The target was an addiction module antidote protein of the HigA family, from an Acidobacteriota bacterium. Its sequence, which may represent one domain of the protein, was: MARLKPIHPGEILREEFMVPLHLNANKLALALHVPAPSIYEIVKEERGISAEMALRLGYVFGTTPDFWLNLQSEFDLRVVRNQKEAKVKNQVRPLEVHG

The binding site was mostly helical. Target helices supplied I12, E16, F17, L21, Y59, V60, F61, D66, F67, N70, L71, E74, F75 and R78, while loops supplied I7, G62, T63 and T64. Aromatic and aliphatic side chains thus lay alongside polar and charged ones.

The binder was a nanobody of 126 residues, with this starting sequence: QVQLVESGGGSVQAGGSLRLSCAASGNTDSIKTMGWFRQAPGKEREGVAALYSYPNTTYYADSVKGRFTVSLDNAKNTVYLQMNSLKPEDTALYYCAATTRYLLRGLLSASQYDYWGQGTQVTVSA

Residues are numbered sequentially along each chain, not by an antibody scheme. All structures and binding effects described here were computed, not measured.

At the start, the binder engaged the target through Y52, Y54, P55, T57 and Y59 in its CDR2 loop, and Y102 and L104 in CDR3. Each round altered the best design so far and was compared with it.

## Round 1: P55L

With P55L present, the binder's hold on the target was predicted to loosen. The CDR2 proline had rested against target F67, N70 and L71, whereas the leucine variant could not be placed reliably. Leucine is also hydrophobic, but it reaches farther and lacks the ring that restrains the backbone, so its shape may have suited this helix face less well. The proline stayed.

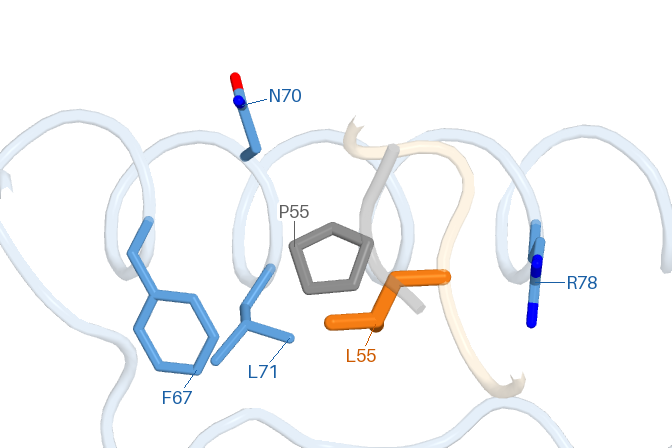
P55L is shown near target F67, N70, L71 and R78, with the old side chain gray, the new one orange and target residues blue. In every panel, a dashed line is a polar contact in that particular model; a bond that most other predictions lack is treated as absent in the text.

## Round 2: T100N

T100N, placed in the best design so far, left predicted binding about where it was. Neither threonine nor asparagine at this CDR3 position made lasting contact with the target, which probably explains why exchanging one small polar residue for another mattered little. The change was not kept.

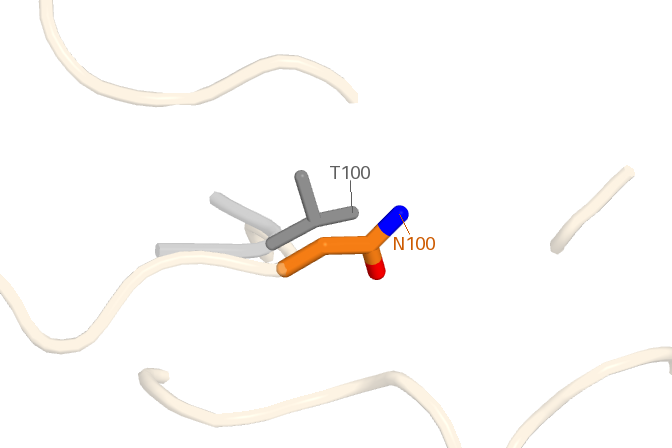
T100N is shown, with no target residue near enough to draw.

## Round 3: Y59L

Y59L weakened predicted affinity. The binder's Y59, in CDR2, had lain against T64 in a target loop, and with leucine there the complex had no dependable arrangement. Leucine lacks both the flat ring and the hydroxyl of tyrosine, either of which might have been useful beside a partly polar threonine. Tyrosine was retained.

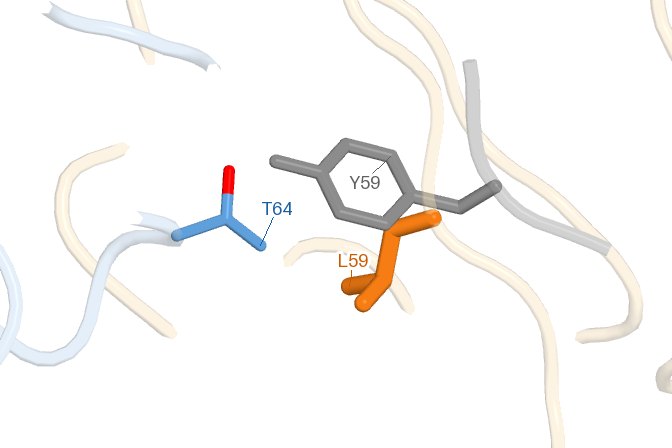
Binder change Y59L is shown beside target T64.

## Round 4: Y52S

Once Y52S was introduced, the modelled grip loosened. Y52 in CDR2 had leaned on the ring of target F67, and the serine variant's position on the target was uncertain. Serine keeps a hydroxyl but is too short to replace a ring, suggesting that aromatic contact with F67 helped seat the loop. The change was dropped.

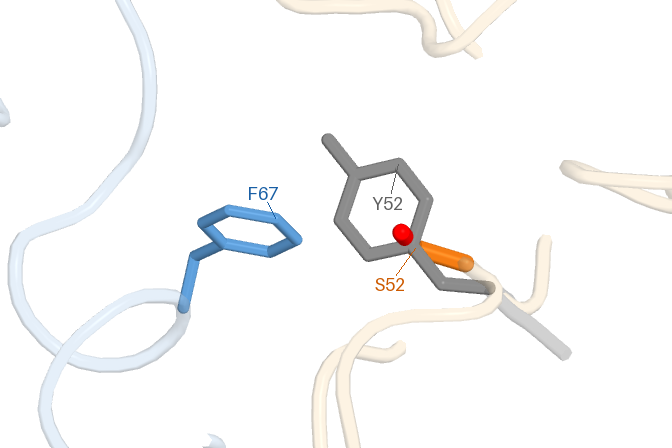
Y52S is shown near target F67, with the variant laid onto the earlier design's pose.

## Round 5: Y54P

Y54P left computed binding roughly unchanged. This CDR2 tyrosine had touched target I7, L71, E74 and R78 and formed a hydrogen bond to the I7 backbone. Proline kept only the L71 contact. The contacts did not explain why so much could be lost at so little cost, although proline's restraint on the loop may have compensated. Y54 remained.

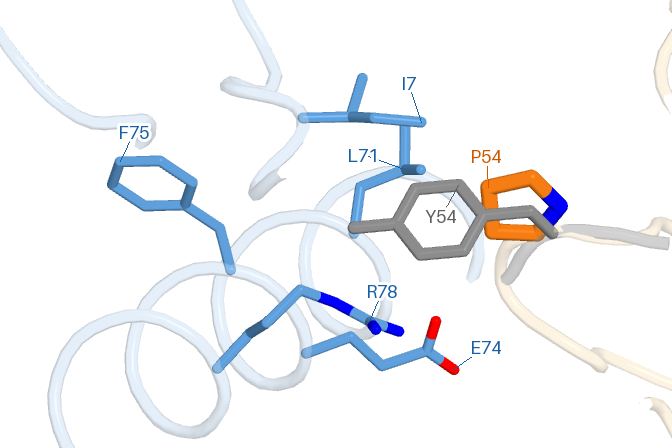
Y54P is shown with target I7, L71, E74, F75 and R78.

## Round 6: D29L and Y59I

Together, D29L and Y59I lowered predicted affinity and left the binding mode unresolved. D29, in CDR1, had had no steady partner on the target, while binder Y59 had met target T64. Another aliphatic residue at position 59 faring poorly was consistent with round 3, but the loss of charge at position 29 could also have contributed. Neither change was kept.

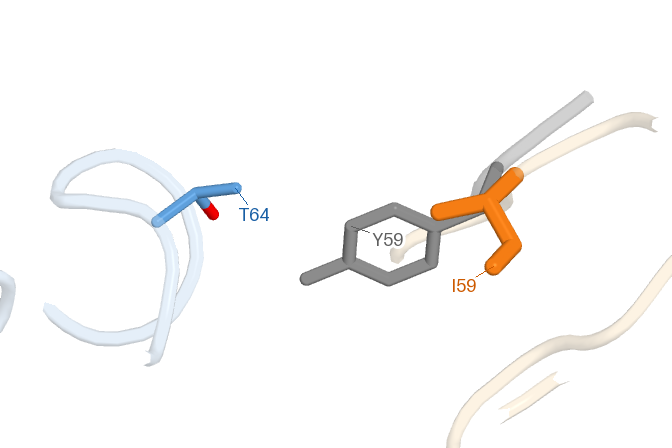
Binder change Y59I is shown beside target T64.

## Round 7: Y59F and L104Y

With Y59F and L104Y in place, the hold was expected to slacken. Binder Y59 had contacted target T64, and L104 in CDR3 had contacted target F17, but the variant had no trustworthy placement. One change removed a hydroxyl, while the other put a bulky, rigid ring beside a hydrophobic patch. Either could have been responsible, and both were discarded.

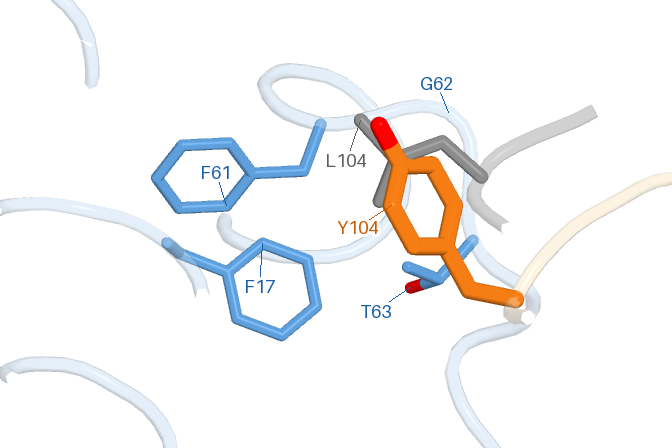
L104Y is shown with target F17, F61, G62 and T63.

## Round 8: T57V and Y102H

T57V and Y102H shifted predicted binding unfavorably. T57 in CDR2 had formed a hydrogen bond with target N70, and Y102 in CDR3 had lain against target E16 and F67. No convincing complex emerged for the variant. Valine resembles threonine in shape but has no hydroxyl for that bond, and histidine offers a smaller, more polar ring than tyrosine. Their effects could not be separated, and neither was adopted.

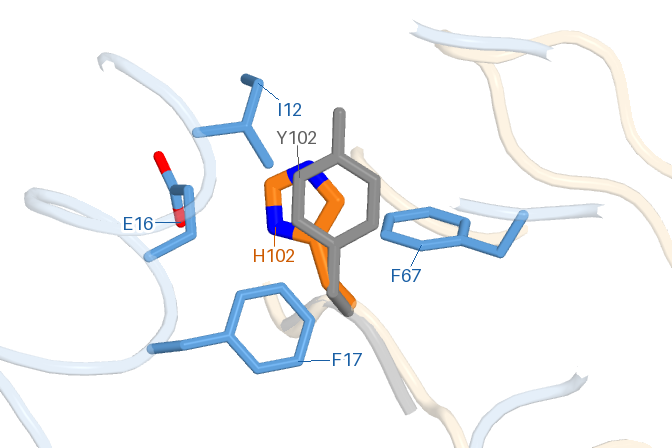
Y102H is shown with target I12, E16, F17 and F67, the variant having been laid onto the earlier design's pose.

## Round 9: P55I

P55I left predicted affinity essentially as it was. Isoleucine preserved the proline's contacts with target F67, N70 and L71 and also reached E74. Elsewhere, binder K32 gained a salt bridge with target E16, yet these additions brought no clear benefit. Since isoleucine was tolerated and leucine was not, shape seemed to matter more than hydrophobicity alone. Proline was kept.

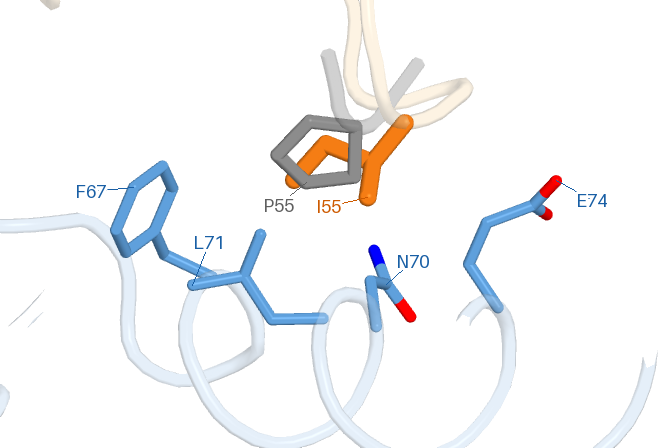
P55I is shown against target F67, N70, L71 and E74.

## Round 10: Y54W

With Y54W, the computed hold loosened. Tyrosine had fitted among target I7, L71, E74 and R78, whereas the tryptophan variant could not be positioned with confidence. The larger double ring may have been hard to accommodate. Losing the hydrogen bond to I7 was an unlikely explanation by itself, because proline had lost it too. The change was rejected.

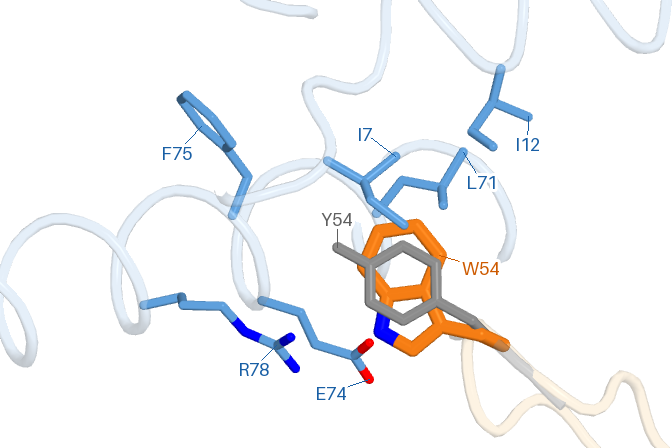
Y54W is shown with target I7, I12, L71, E74, F75 and R78.

## Round 11: P55H

P55H moved predicted binding in an unfavorable direction. Proline's contacts with target F67, N70 and L71 gave way to an ill-defined complex. Taken with leucine and isoleucine, histidine suggested that this position preferred nonpolar bulk close to the backbone over a group that spread out farther along the side chain. P55 stayed.

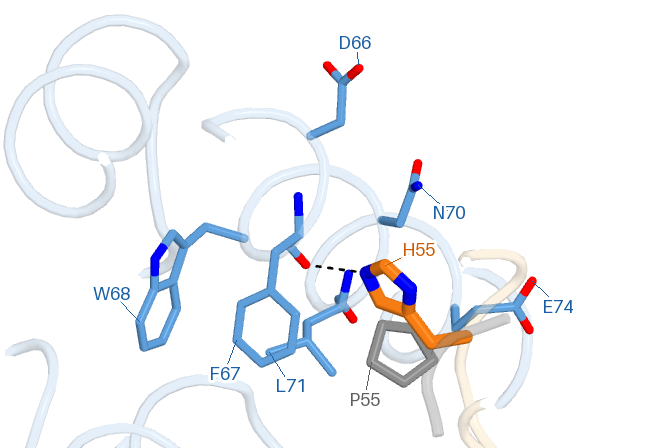
P55H is shown with target D66, F67, W68, N70, L71 and E74.

## Round 12: T99A and L104M

T99A and L104M, both in CDR3, greatly improved predicted affinity. Position 99 had no steady target contact before or after. At position 104, leucine had reached only target F17, while methionine reached F17, L21 and F61. Its long, flexible, nonpolar chain plausibly fitted this hydrophobic cluster better.

The wider interface shifted too. Binder Y52 gained contact with target T63, binder T57 met target D66, and binder R105 formed a hydrogen bond to the backbone of target Y59. Binder Y54 lost its bond to the target's I7 backbone. Methionine offered the more visible explanation, but alanine could have helped by altering the loop, and neither was tested alone. Both were carried forward in the new best design so far.

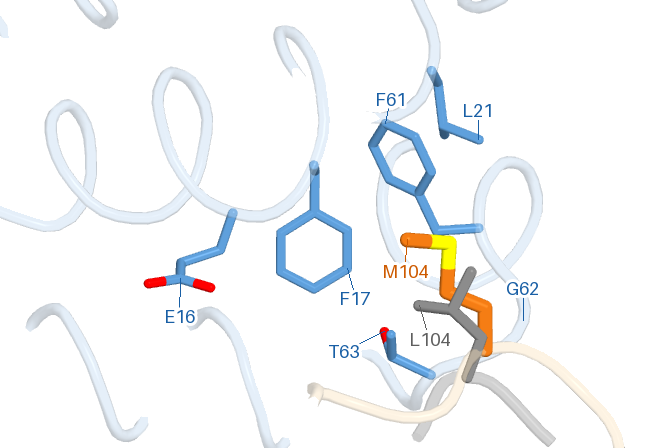
L104M is shown with target E16, F17, L21, F61, G62 and T63.

## Round 13: Y52R and L103I

With Y52R and L103I present, the predicted hold loosened sharply, and no reliable binding arrangement remained. Binder Y52 had sat against target T63 and F67, while L103 in CDR3 had only grazed T63. Replacing the ring beside F67 with a charged chain was a plausible cause, in keeping with round 4, though isoleucine's different branching might also have disturbed CDR3. Both changes were dropped.

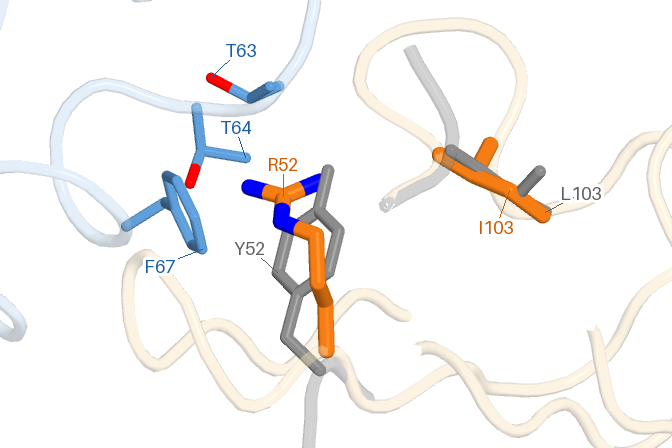
Y52R and L103I are shown near target T63, T64 and F67, with the variant laid onto the earlier design's pose.

## Round 14: M104R and R105L

M104R and R105L shifted computed binding unfavorably. Arginine at 104 still touched target F17, L21 and F61, but brought a charge into that nonpolar cluster. R105 in CDR3 had formed hydrogen bonds to the backbone of target Y59 and V60, lain along F61 and G62, and bonded to G62 through its own backbone. Leucine kept only a contact with G62, and binder Y52 lost target T63. Either change could have accounted for the decline, and neither was kept.

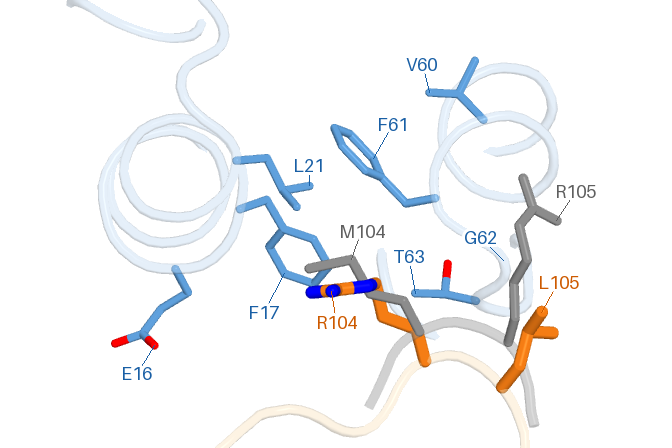
M104R and R105L are shown with target E16, F17, L21, V60, F61, G62 and T63.

## Round 15: Y54V

Y54V greatly weakened predicted affinity. Where tyrosine had covered target I7, L71, E74 and R78, valine merely brushed F67, L71 and E74. Binder Y52 lost target T63, and binder T57 lost target D66 and F67. New hydrogen bonds, from the binder's N56 backbone to target E74 and from binder Y59 to target T64, did not compensate.

CDR2 appeared to have settled differently. Small size alone was not a sufficient explanation, since proline had been tolerated here, albeit in an earlier design. Y54 was retained.

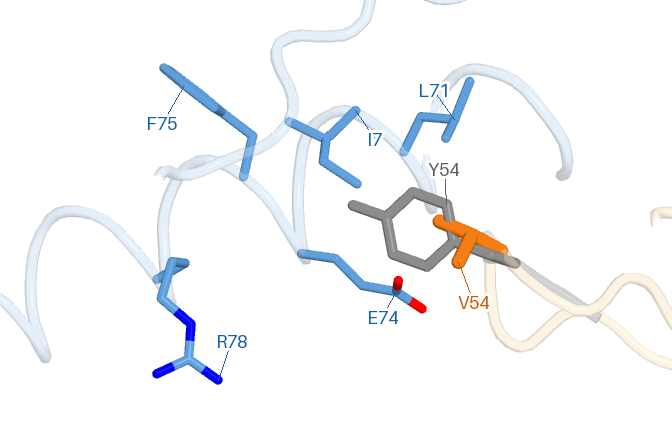
Y54V is shown with target I7, L71, E74, F75 and R78.

## Round 16: R105K

With R105K, the modelled hold weakened. Lysine kept the positive charge and a contact with target G62, but lost arginine's F61 contact and its hydrogen bonds to the target backbone. Binder Y59 gained a hydrogen bond to target T64, while binder Y52 and T57 lost target T63 and F67, respectively. Charge was apparently not enough, and arginine's flat, hydrogen-bonding end may have mattered more. Lysine was not adopted.

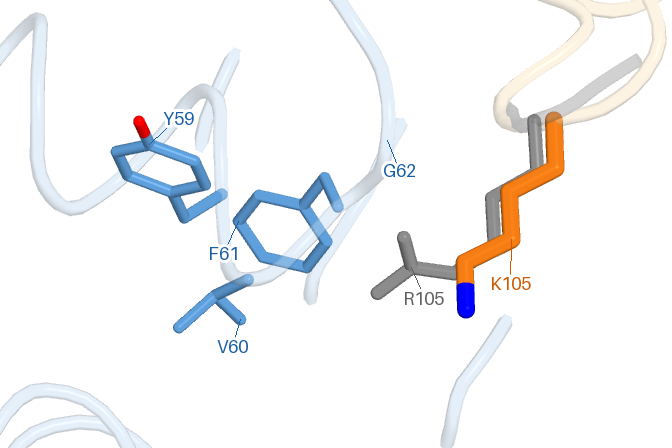
R105K is shown beside target Y59, V60, F61 and G62.

## Round 17: R105W

R105W shifted predicted binding favorably. Tryptophan gave up arginine's bond to the backbone of target Y59 but formed hydrogen bonds to the backbone of V60 and F61. It added close contact with V60 to those with F61 and G62, and backbone-to-backbone bonding now included F61 as well as G62.

Like arginine, and unlike leucine or lysine, tryptophan has a flat group that can donate a hydrogen bond. Its broader nonpolar face probably suited this stretch better still. The variant became the best design so far.

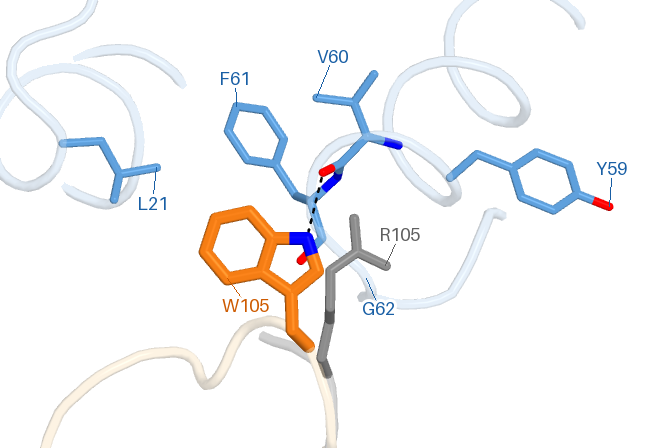
R105W is shown with target L21, Y59, V60, F61 and G62.

## Round 18: N56G

N56G improved predicted affinity. The CDR2 asparagine had only skimmed target N70, and glycine made no lasting contact, so direct interactions did not explain the gain. Glycine allows backbone angles that other residues disfavor, and it may have eased the turn between binder P55 and T57. The change was kept.

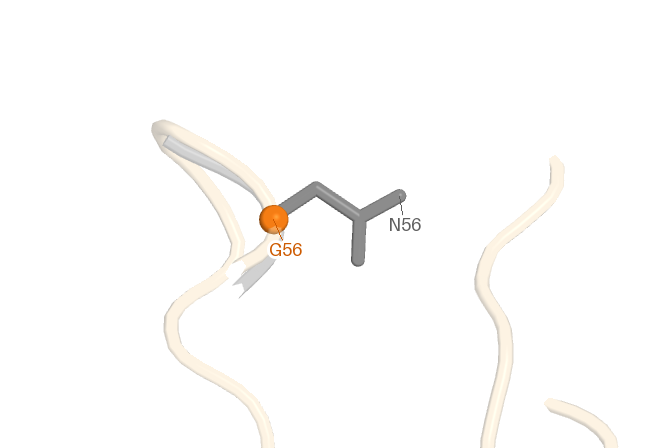
N56G is shown, with no target residue close enough to draw.

## What the predictions favored

The best design overall carried N56G, T99A, L104M and R105W. It was predicted to bind far better than the starting nanobody, with a confidently modelled interface. Its sequence was: QVQLVESGGGSVQAGGSLRLSCAASGNTDSIKTMGWFRQAPGKEREGVAALYSYPGTTYYADSVKGRFTVSLDNAKNTVYLQMNSLKPEDTALYYCAAATRYLMWGLLSASQYDYWGQGTQVTVSA

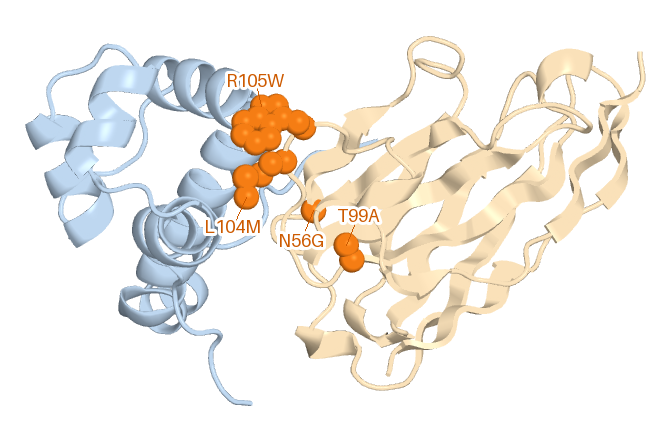
The whole final complex is shown with the target pale blue, the binder pale orange and the side chains that differ from the start as orange spheres.

In CDR3, the predictions favored a flexible nonpolar side chain at 104, with methionine reaching target F17, L21 and F61, although it arrived together with T99A. At 105 they favored a broad, flat hydrogen-bond donor, with tryptophan lying along target V60, F61 and G62 and bonding to their backbone. Binder Y102 supplied a ring against target E16, F17 and F67.

In CDR2, they favored keeping tyrosine at 52 against target T63 and F67, at 54 among target I7, L71, E74 and R78, and at 59 beside target T64. Position 55 suited proline, or about equally isoleucine, against target F67, N70 and L71. Glycine was preferred to asparagine at 56, and binder T57 provided a hydrogen bond to target N70 while touching D66 and F67.

The single changes to avoid, according to the predictions, were serine at 52, valine or tryptophan at 54, leucine or histidine at 55, leucine at 59 and lysine at 105. Evidence against arginine at 52, valine at 57, histidine at 102, and tyrosine or arginine at 104 was less direct, because each came with a second change. Overall, the predictions favored well-fitted aromatic and nonpolar side chains at the target's F67 and its F17, L21 and F61 cluster, supported by hydrogen bonds to the neighboring target backbone.